# A minibinder for a Thermotogae macro domain

An arginine in a short loop between two strands marked this site on the target, a macro domain-containing protein from Thermotogae. The starting design, a 63-residue minibinder, met its backbone with both a tyrosine and a tryptophan. All structures and binding effects described here were computed, not measured.

Target sequence: MHVHLLERGRVLQLEIADITVQEVDAIVNPANAYLRHGGGVAGALVRAGGREIQLESDALVKRDGPLEVSGVAVTDSGTLKAGKIIHVLGPQLGEKKIEEKLYDSFMNVYKKAGSMGIVTLAMPAISTGIFGVSVRICAKKFFQATVDYFKNYPSSSLKLIKMCLINSKTYSEFLSISFDYFSSKQGL

Starting binder sequence: GPDEKDVKLIIRLLYRLPGFKTVKEFKELYDEIEKLLAKNGLSWEDIMKHPEFDPEQYAKFNR

Folding the sequences together gives this model.
């Protein structure tokens, strides 16, 4: 586990952790456009939290249509310990402007969380699984969006961000890249 | 000026913040720090730049 101190006492935590058991105000689901939570993190969330998550997701898509890339949607969390789920559609490998879209995915998650008054947020890497985007690109856009979000929204309710990573290799890549954003400048 | 006992308490609470066990504890610690800051007319920047705040002690939770 590694902790970075951000402005105004905010905490960014990098950890190898299971997102389905996080006791936070909201968790992020790396979803597909139709919110069909079959596998990966999305499938794990439905298995742990119950089919109500999928039922509410189906109702959202029927009402509003499928998500656009970088789009977000919110559901309740069923029996998960987290309060809410923020679903986000990240870009797939091969899409144009993939780095911009990934940055926007993180930024839109943060903006949604802030608008909801979320204090504590846990999230996984976005677009790095079956969507095929490299861990390195994901980490860079995550840290860029995090820095920019709090710069532009200094009064945001967000105080704790947990990046829940699946293994030691992914954790080491995120950690190594984090020092480009929070190293000597973190020490003032 | 700011109460020196309160400044030391704020810094001690800041060192505890990353070691929270529950979200409730995190929120309670964060709110206590903000109350003490407001009581003393201090900003977060004042504490994070304070000579007694050691970023390496804060970072010890990274091990």
């Amino acid at each position: 586990m590694h902790v970075h101190l951000l402005e105004r006492g905010r905490v960014l935590q990098l950890e190898i952790a299971d997102i389905t058991v996080q006791e936070v105000d909201a968790i992020v689901n790396p979803a597909n456009a139709y919110l069909r939570h079959g596998g990966g993190v999305a499938g794990a969330l439905v298995r742990a939290g119950g089919r109500e998550i999928q039922l509410e997701s189906d109702a959202l898509v029927k009402r509003d249509g499928p998500l656009e890339v970088s789009g977000v949607a919110v559901t309740d969390s069923g029996t998960l310990k987290a309060g809410k789920i923020i679903h986000v559609l990240g870009p797939q490998l091969g899409e144009k402007k993939i780095e911009e879209k990934l940055y926007d995915s993180f930024m839109n998650v943060y903006k949604k969380a802030g608008s909801m008054g979320i204090v504590t947020l846990a999230m996984p890497a976005i677009s790095t699984g079956i969507f095929g985007v490299s861990v390195r690109i994901c980490a860079k856009k995550f840290f860029q969006a995090t820095v920019d979000y709090f710069k532009n929204y200094p009064s945001s309710s967000l105080k704790l961000i947990k990046m829940c990573l699946i293994n030691s290799k992914t954790y080491s890549e995120f950690l190594s890249i984090s020092f480009d954003y929070f190293s000597s400048k973190q020490g003032l | 000026g700011p109460d020196e006992k309160d400044v030391k308490l704020i810094i001690r609470l800041l060192y505890r913040l990353p070691g929270f066990k529950t979200v409730k504890e995190f929120k309670e610690l964060y709110d206590e720090i903000e109350k003490l800051l407001a009581k003393n007319g201090l900003s977060w920047e004042d504490i994070m730049k304070h000579p007694e705040f050691d970023p390496e002690q804060y970072a010890k939770f990274n091990r």

That arginine was the target's Arg8, and its partners were the binder's Tyr30 and Trp44. The site also took in the target's Val3, Leu5 and Val11 on the N-terminal strands, and a patch around Asp25, Val119 and Leu160. Each trial applied one or more swaps to the running best.

## Helices 2 and 3 and the edges of the site

In trial 1, putting Lys60 to Arg into the binder left predicted affinity about level, and the swap was not kept. Neither side chain at this helix 4 position touched the target steadily. Elsewhere, the binder's Asn62 lost its hydrogen bonds to target His2 and Val3, while the backbone of binder Pro18 gained one to target Gln13.

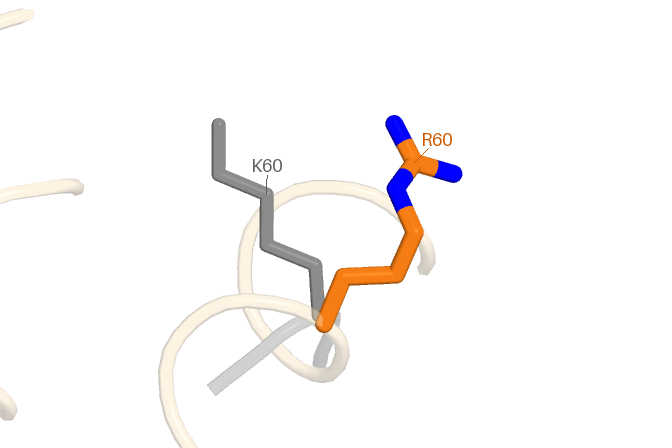
Binder Lys60 to Arg, with the old side chain gray and the new one orange; target residues, blue in the close-ups, are too distant to appear here. These views use one predicted model apiece and draw its polar contacts as dashes; the text goes by what most predictions agree on, which may be fewer bonds.

Under trial 2's Leu17 to Val, Val23 to Gln and Lys27 to Glu, the predicted interface became far weaker. The variant could not be placed reliably and was dropped. In helix 1, Leu17 had rested on target Val11. In helix 2, Val23 had covered target Val24 and Thr120, and Lys27 had paired with target Asp25. Lost nonpolar contact and reversed charge were both plausible causes.

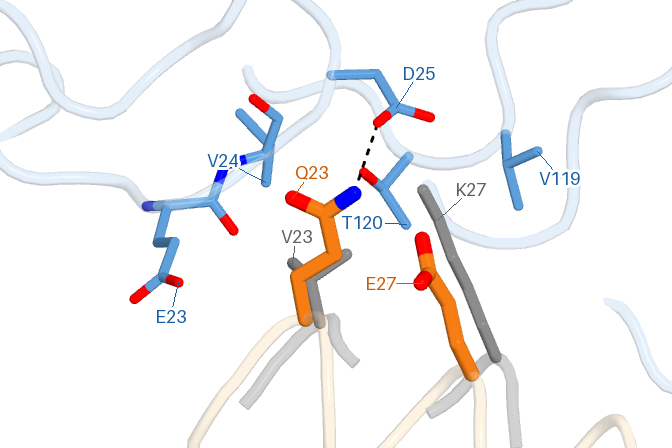
Binder Val23 to Gln and Lys27 to Glu, with target Glu23, Val24, Asp25, Val119 and Thr120.

Trial 3's variant, with Lys27 to Asp, Trp44 to Gln and Tyr58 to Met, looked neither better nor worse than the running best in the prediction. It docked differently. Asp27 paired with target Lys159 instead of Asp25, and Gln44 in helix 3 left target Arg8 and Gly9 to hydrogen-bond with His4 and the Leu5 backbone. Met58 lost the tyrosine's contact with target Leu5. New contacts may have offset the losses, and the starting design stayed.

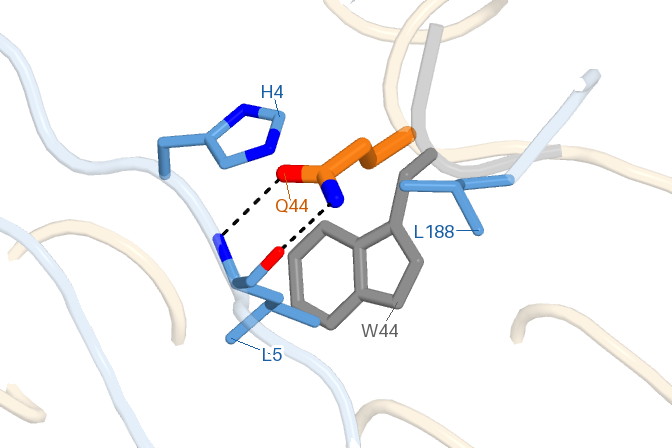
Binder Trp44 to Gln, with the old binder laid onto the new pose, beside target His4, Leu5 and Leu188.

In trial 4, the predicted effect of Phe26 to Ile, Met48 to Ile and Phe53 to Leu was strongly detrimental. No dependable pose emerged, and none was kept. Phe26 in helix 2 had spanned target Val11, Lys159 and Leu160. Met48 in helix 3 had lain against target Leu5, which the loop residue Phe53 only grazed. The branched replacements may have lacked the reach to cover these surfaces.

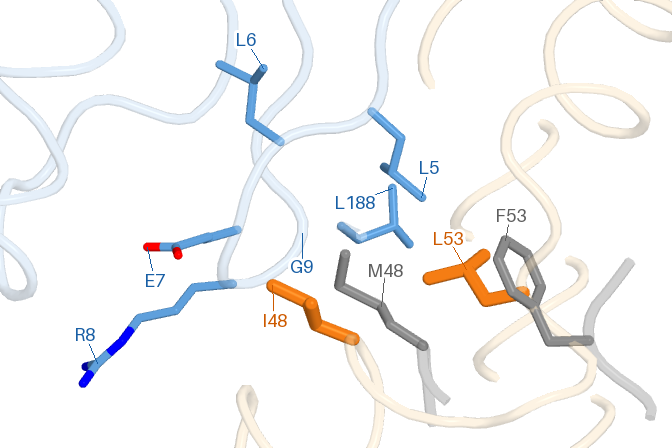
Binder Met48 to Ile and Phe53 to Leu, with target Leu5 through Gly9 and Leu188.

## Helix 4, the N-terminal strands and the Leu160 patch

Trial 5 combined Met48 to Lys, Tyr58 to Phe and Asn62 to Glu, and predicted binding improved. The pose shifted. Lys48 kept the contact with target Leu5 and added a hydrogen bond to its backbone. Phe58 covered target Val3, Leu5 and Val11, where tyrosine had reached only Leu5, so a ring without a hydroxyl may have suited this nonpolar surface. Glu62, near the binder's end, gave up Asn62's contacts with target His2 and Val3, and binder Trp44 lost its hydrogen bond to target Arg8. All three swaps entered the running best.

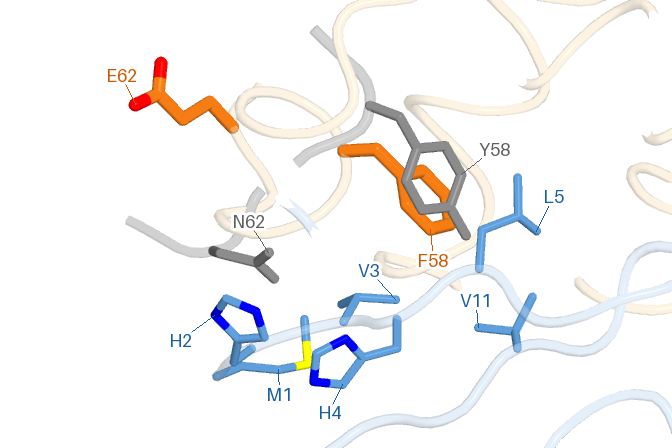
Binder Tyr58 to Phe and Asn62 to Glu, with target Met1 through Leu5 and Val11.

With Phe26 to Val, Phe58 to Pro and Ala59 to Gly swapped in for trial 6, the binder ended up far weaker in the prediction. It had no trustworthy pose and was discarded. Two rings were gone, including Phe26, which by then covered target Val119, Thr120, Lys159 and Leu160. Proline and glycine could also have unsettled helix 4, where Ala59 had made a backbone-to-backbone hydrogen bond with target Val3.

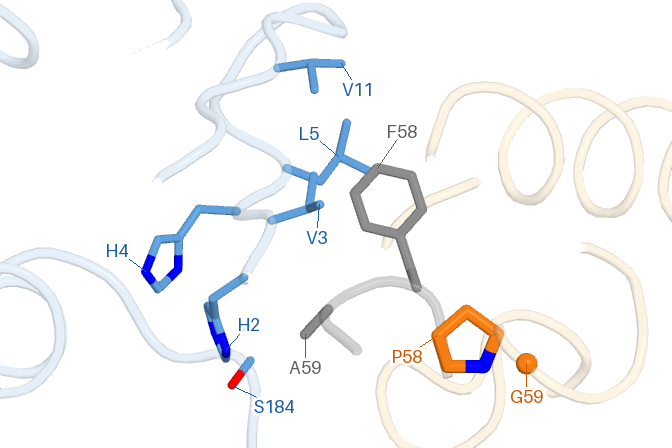
Binder Phe58 to Pro and Ala59 to Gly, laid onto the earlier design's pose, with target His2 through Leu5, Val11 and Ser184.

When trial 7 put Phe26 to Met, Glu45 to Asp and Phe61 to Tyr into the binder, predicted affinity fell steeply, and the set was dropped. Met26 kept target Val119 and Thr120 but lost Lys159 and Leu160. Asp45 in helix 3 lost only a faint contact with target Glu7, and Tyr61 in the tail still lay on target Met1. Binder Tyr30 moved its hydrogen bond from the target's Arg8 backbone to that of Lys159. Reduced coverage at position 26 was a likely, though unisolated, cause.

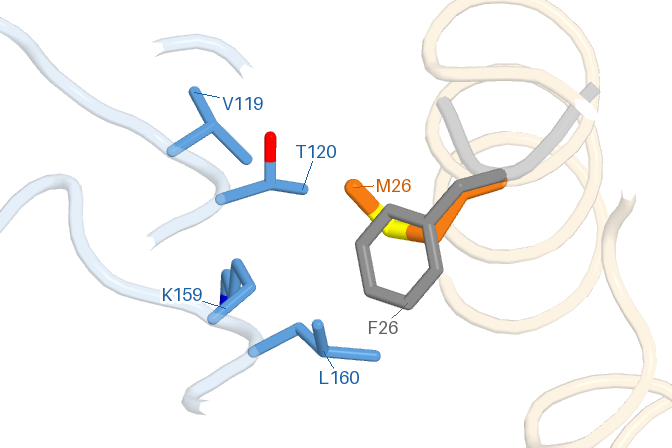
Binder Phe26 to Met, with target Val119, Thr120, Lys159 and Leu160.

Under trial 8's Leu14 to Val, Thr22 to Lys and Phe58 to Arg, the modelled interface became much weaker. No pose was convincing, and the running best stood. Leu14 in helix 1 had only brushed target Leu5, and the loop residue Thr22 had leaned on target Glu23. Arg58 brought a charge to a position facing three nonpolar target side chains, probably a poor match.

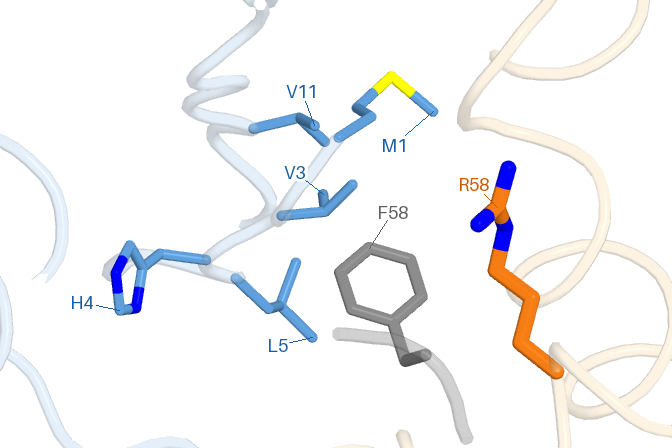
Binder Phe58 to Arg, laid onto the earlier design's pose, with target Met1, Val3, His4, Leu5 and Val11.

Trial 9's variant, with Pro55 to Asn, Phe58 to Leu and Ala59 to Leu in helix 4, looked like a far worse binder in the prediction and was set aside. Leu58 reached only target Val3, and Leu59 kept target His2 but lost the backbone bond to Val3. Asn55 merely grazed target Lys185, where proline had rested on Gln186. The helix appeared to have loosened along its length.

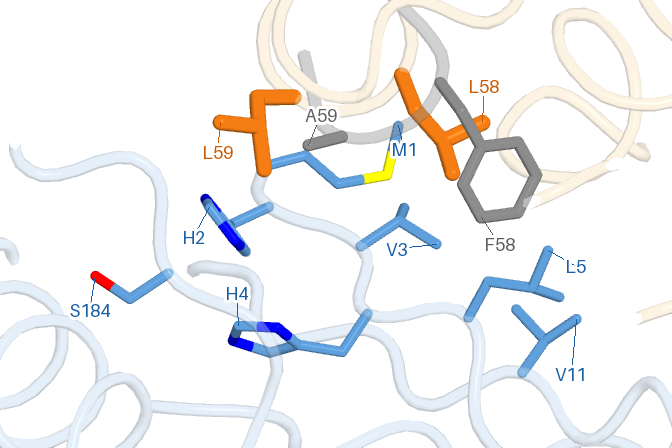
Binder Phe58 to Leu and Ala59 to Leu, with target Met1 through Leu5, Val11 and Ser184.

In trial 10, the computed effect of Ala59 to Asn was neutral, so alanine stayed. Asn59 hydrogen-bonded to target His2 and the Val3 backbone, and binder Lys48 gained a salt bridge with target Glu7, while binder Phe58 lost target Val11. The added polar contacts may have done little more than replace bonds to water.

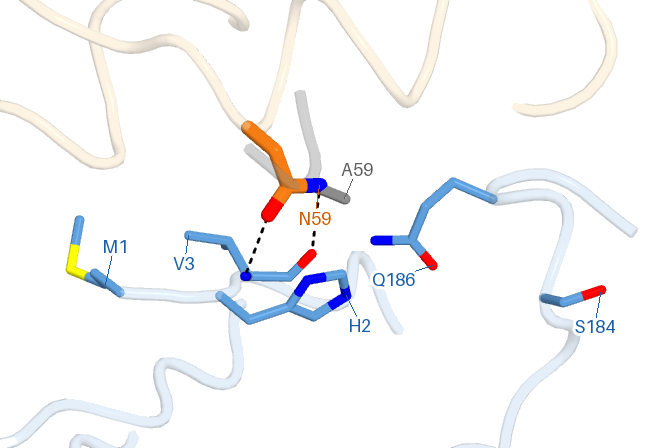
Binder Ala59 to Asn, with target Met1, His2, Val3, Ser184 and Gln186.

## The flanks of the Arg8 loop

Trial 11 brought Leu17 to Arg, Phe26 to Leu and Glu45 to Ala, and predicted binding weakened greatly. The variant lacked a reliable pose and was not kept. Leu17 and Glu45 had made only faint contacts, with target Val11 and Glu7 respectively. That pointed toward the lost Phe26 ring, although Arg17 could also have disturbed the fit.

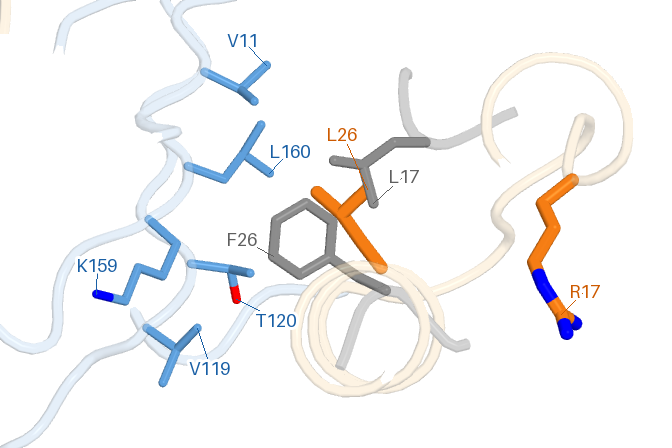
Binder Phe26 to Leu and Leu17 to Arg, laid onto the earlier design's pose, with target Val11, Val119, Thr120, Lys159 and Leu160.

With Leu14 to Ser, Trp44 to Glu and Ala59 to Asn swapped in for trial 12, the binder ended up far weaker by computation. Its placement was uncertain, and it was dropped. Asn59 alone had been neutral, which implicated the other two. Glu44 removed the broad ring lying on target Arg8 and Gly9, and Ser14 may have weakened the binder's own core.

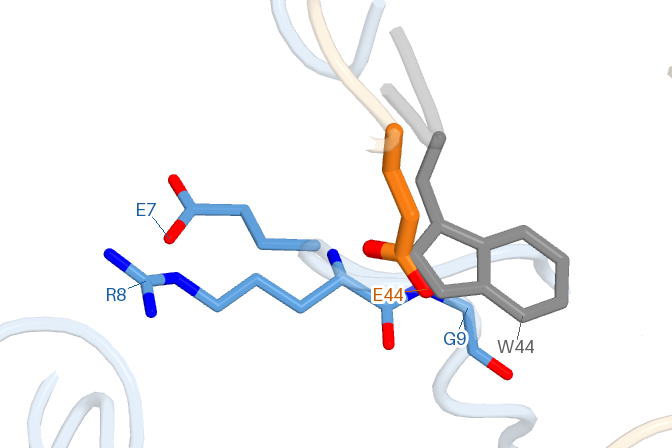
Binder Trp44 to Glu, with target Glu7, Arg8 and Gly9.

When trial 13 put Lys27 to Glu, Pro55 to Val and Glu56 to Ala into the binder, predicted affinity dropped sharply, and the running best stood. Glu27 sat near target Asp25, replacing a salt bridge with like charges. Val55 only skimmed target Gln186 and Gly187, and position 56 in helix 4 had no steady contact before or after. Repulsion probably contributed, since the one tolerated acid at position 27 had come with a different pose.

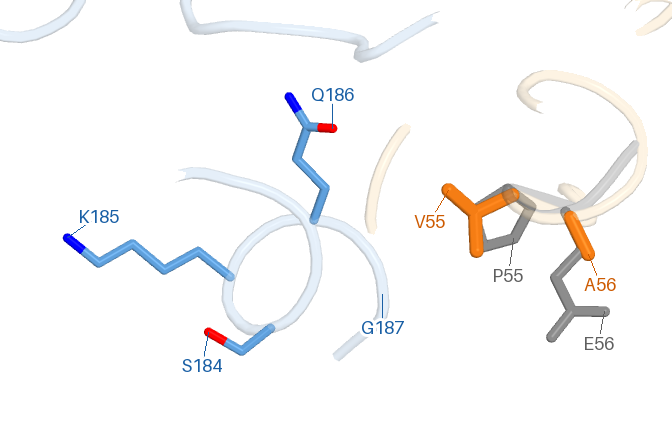
Binder Pro55 to Val and Glu56 to Ala, with target Ser184 through Gly187.

Under trial 14's Phe20 to Arg, Trp44 to Val and Phe61 to Thr, the predicted interface became weaker, and the swaps were discarded. In the loop before helix 2, Arg20 lost target Leu160, while Thr61 lost target Met1. Val44 still touched target Arg8 and Gly9 and added Leu5, so the cost could not be assigned simply to removing tryptophan.

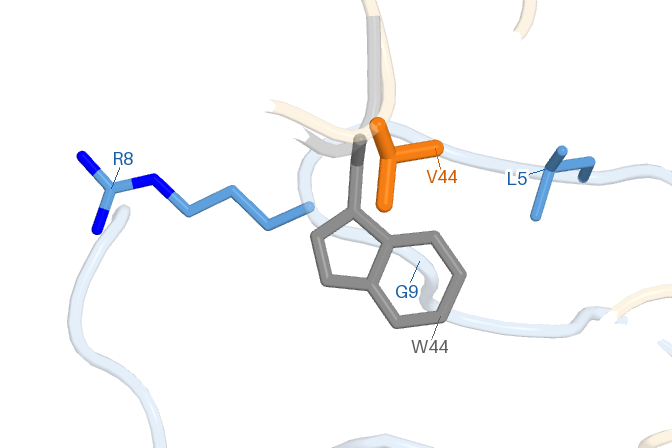
Binder Trp44 to Val, with target Leu5, Arg8 and Gly9.

Trial 15's Lys48 to Met variant looked like a worse binder in the prediction, so lysine stayed. Methionine still lay against target Leu5 but could not hydrogen-bond to its backbone, and other contacts rearranged around it. This lone reversal suggested that lysine had supplied part of trial 5's gain, with its aliphatic stem providing packing and its amine the bond.

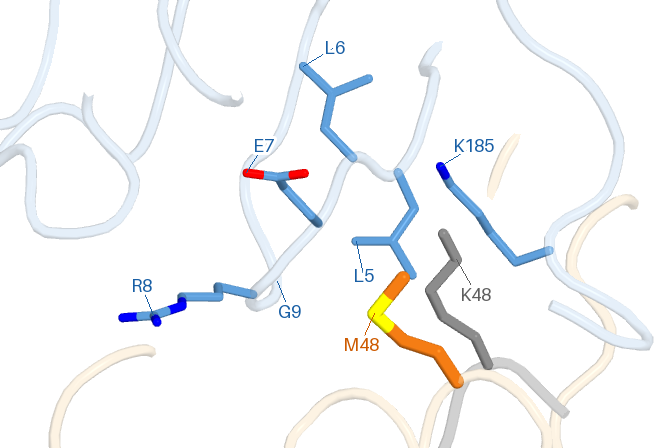
Binder Lys48 to Met, with target Leu5 through Gly9 and Lys185.

## The target's C-terminal tail and Glu23 loop

In trial 16, the predicted effect of Pro55 to Leu was favorable, and the variant became the running best. Leucine lay against target Ser184, where proline had met Gln186, while binder Phe58 lost target Val11. The contacts alone did not clearly explain the gain. Leucine may have reached the target's tail better than proline, valine or asparagine.

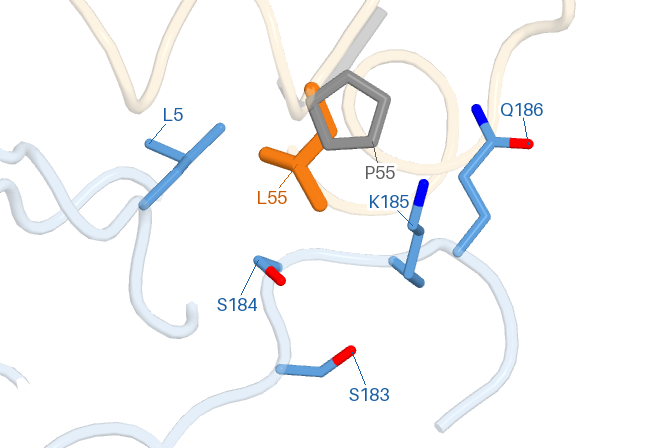
Binder Pro55 to Leu, with target Leu5 and Ser183 through Gln186.

Trial 17 combined Phe20 to Tyr, Lys60 to Arg and Phe61 to Gly, and predicted binding improved, so all three were carried forward. Tyr20 kept target Leu160, added contact with target Glu23 and hydrogen-bonded to its backbone. Arg60, like lysine, only grazed target Met1, and Gly61 gave up most of the ring's contact there. Binder Phe58 regained target Val11. The new hydroxyl was a plausible contributor but was never tested alone.

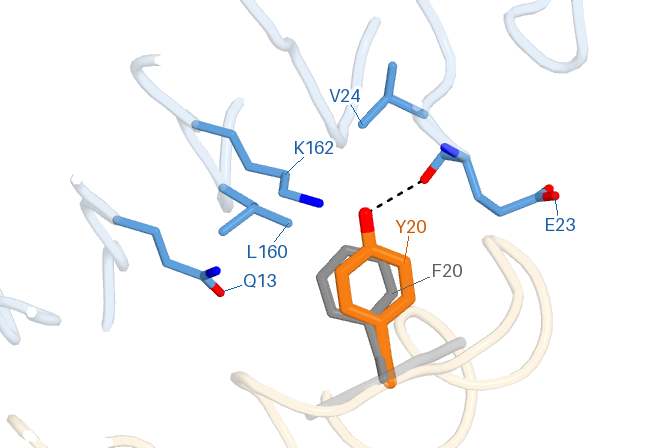
Binder Phe20 to Tyr, with target Gln13, Glu23, Val24, Leu160 and Lys162.

## The overall best design

The trial 17 variant was the best overall, with a confidently modelled interface and far better predicted binding than the start. It carried Tyr20, Lys48, Leu55, Phe58, Arg60, Gly61 and Glu62 as new residues.

Final binder sequence: GPDEKDVKLIIRLLYRLPGYKTVKEFKELYDEIEKLLAKNGLSWEDIKKHPEFDLEQFARGER

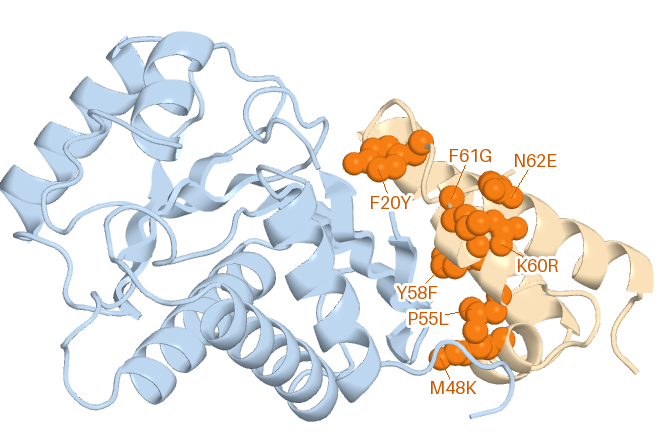
The final complex, with the target pale blue, the binder pale orange and side chains that differ from the start as orange spheres.

## What this target wants from a binder

The predictions favored two phenylalanines on the binder: Phe26 across target Val119, Thr120, Lys159 and Leu160, and Phe58 across target Val3, Leu5 and Val11. Every variant replacing either was predicted to bind far worse, though each included other swaps.

Around these, the predictions favored side chains that both packed and made a polar contact. Binder Tyr20, Tyr30 and Lys48 reached the target backbone at Glu23, at Arg8 and Gly9, and at Leu5, respectively, while binder Lys27 paired with target Asp25. Single swaps directly supported Lys48 and Leu55. The best design also kept Trp44 over the target's Arg8 loop and Ala59 against its Val3 backbone.

The predictions argued against an acid facing target Asp25 in this pose, non-aromatic replacements for the two phenylalanines, and probably helix breakers in the middle of helix 4. Binder positions 60 to 62 appeared to need little contact with the target.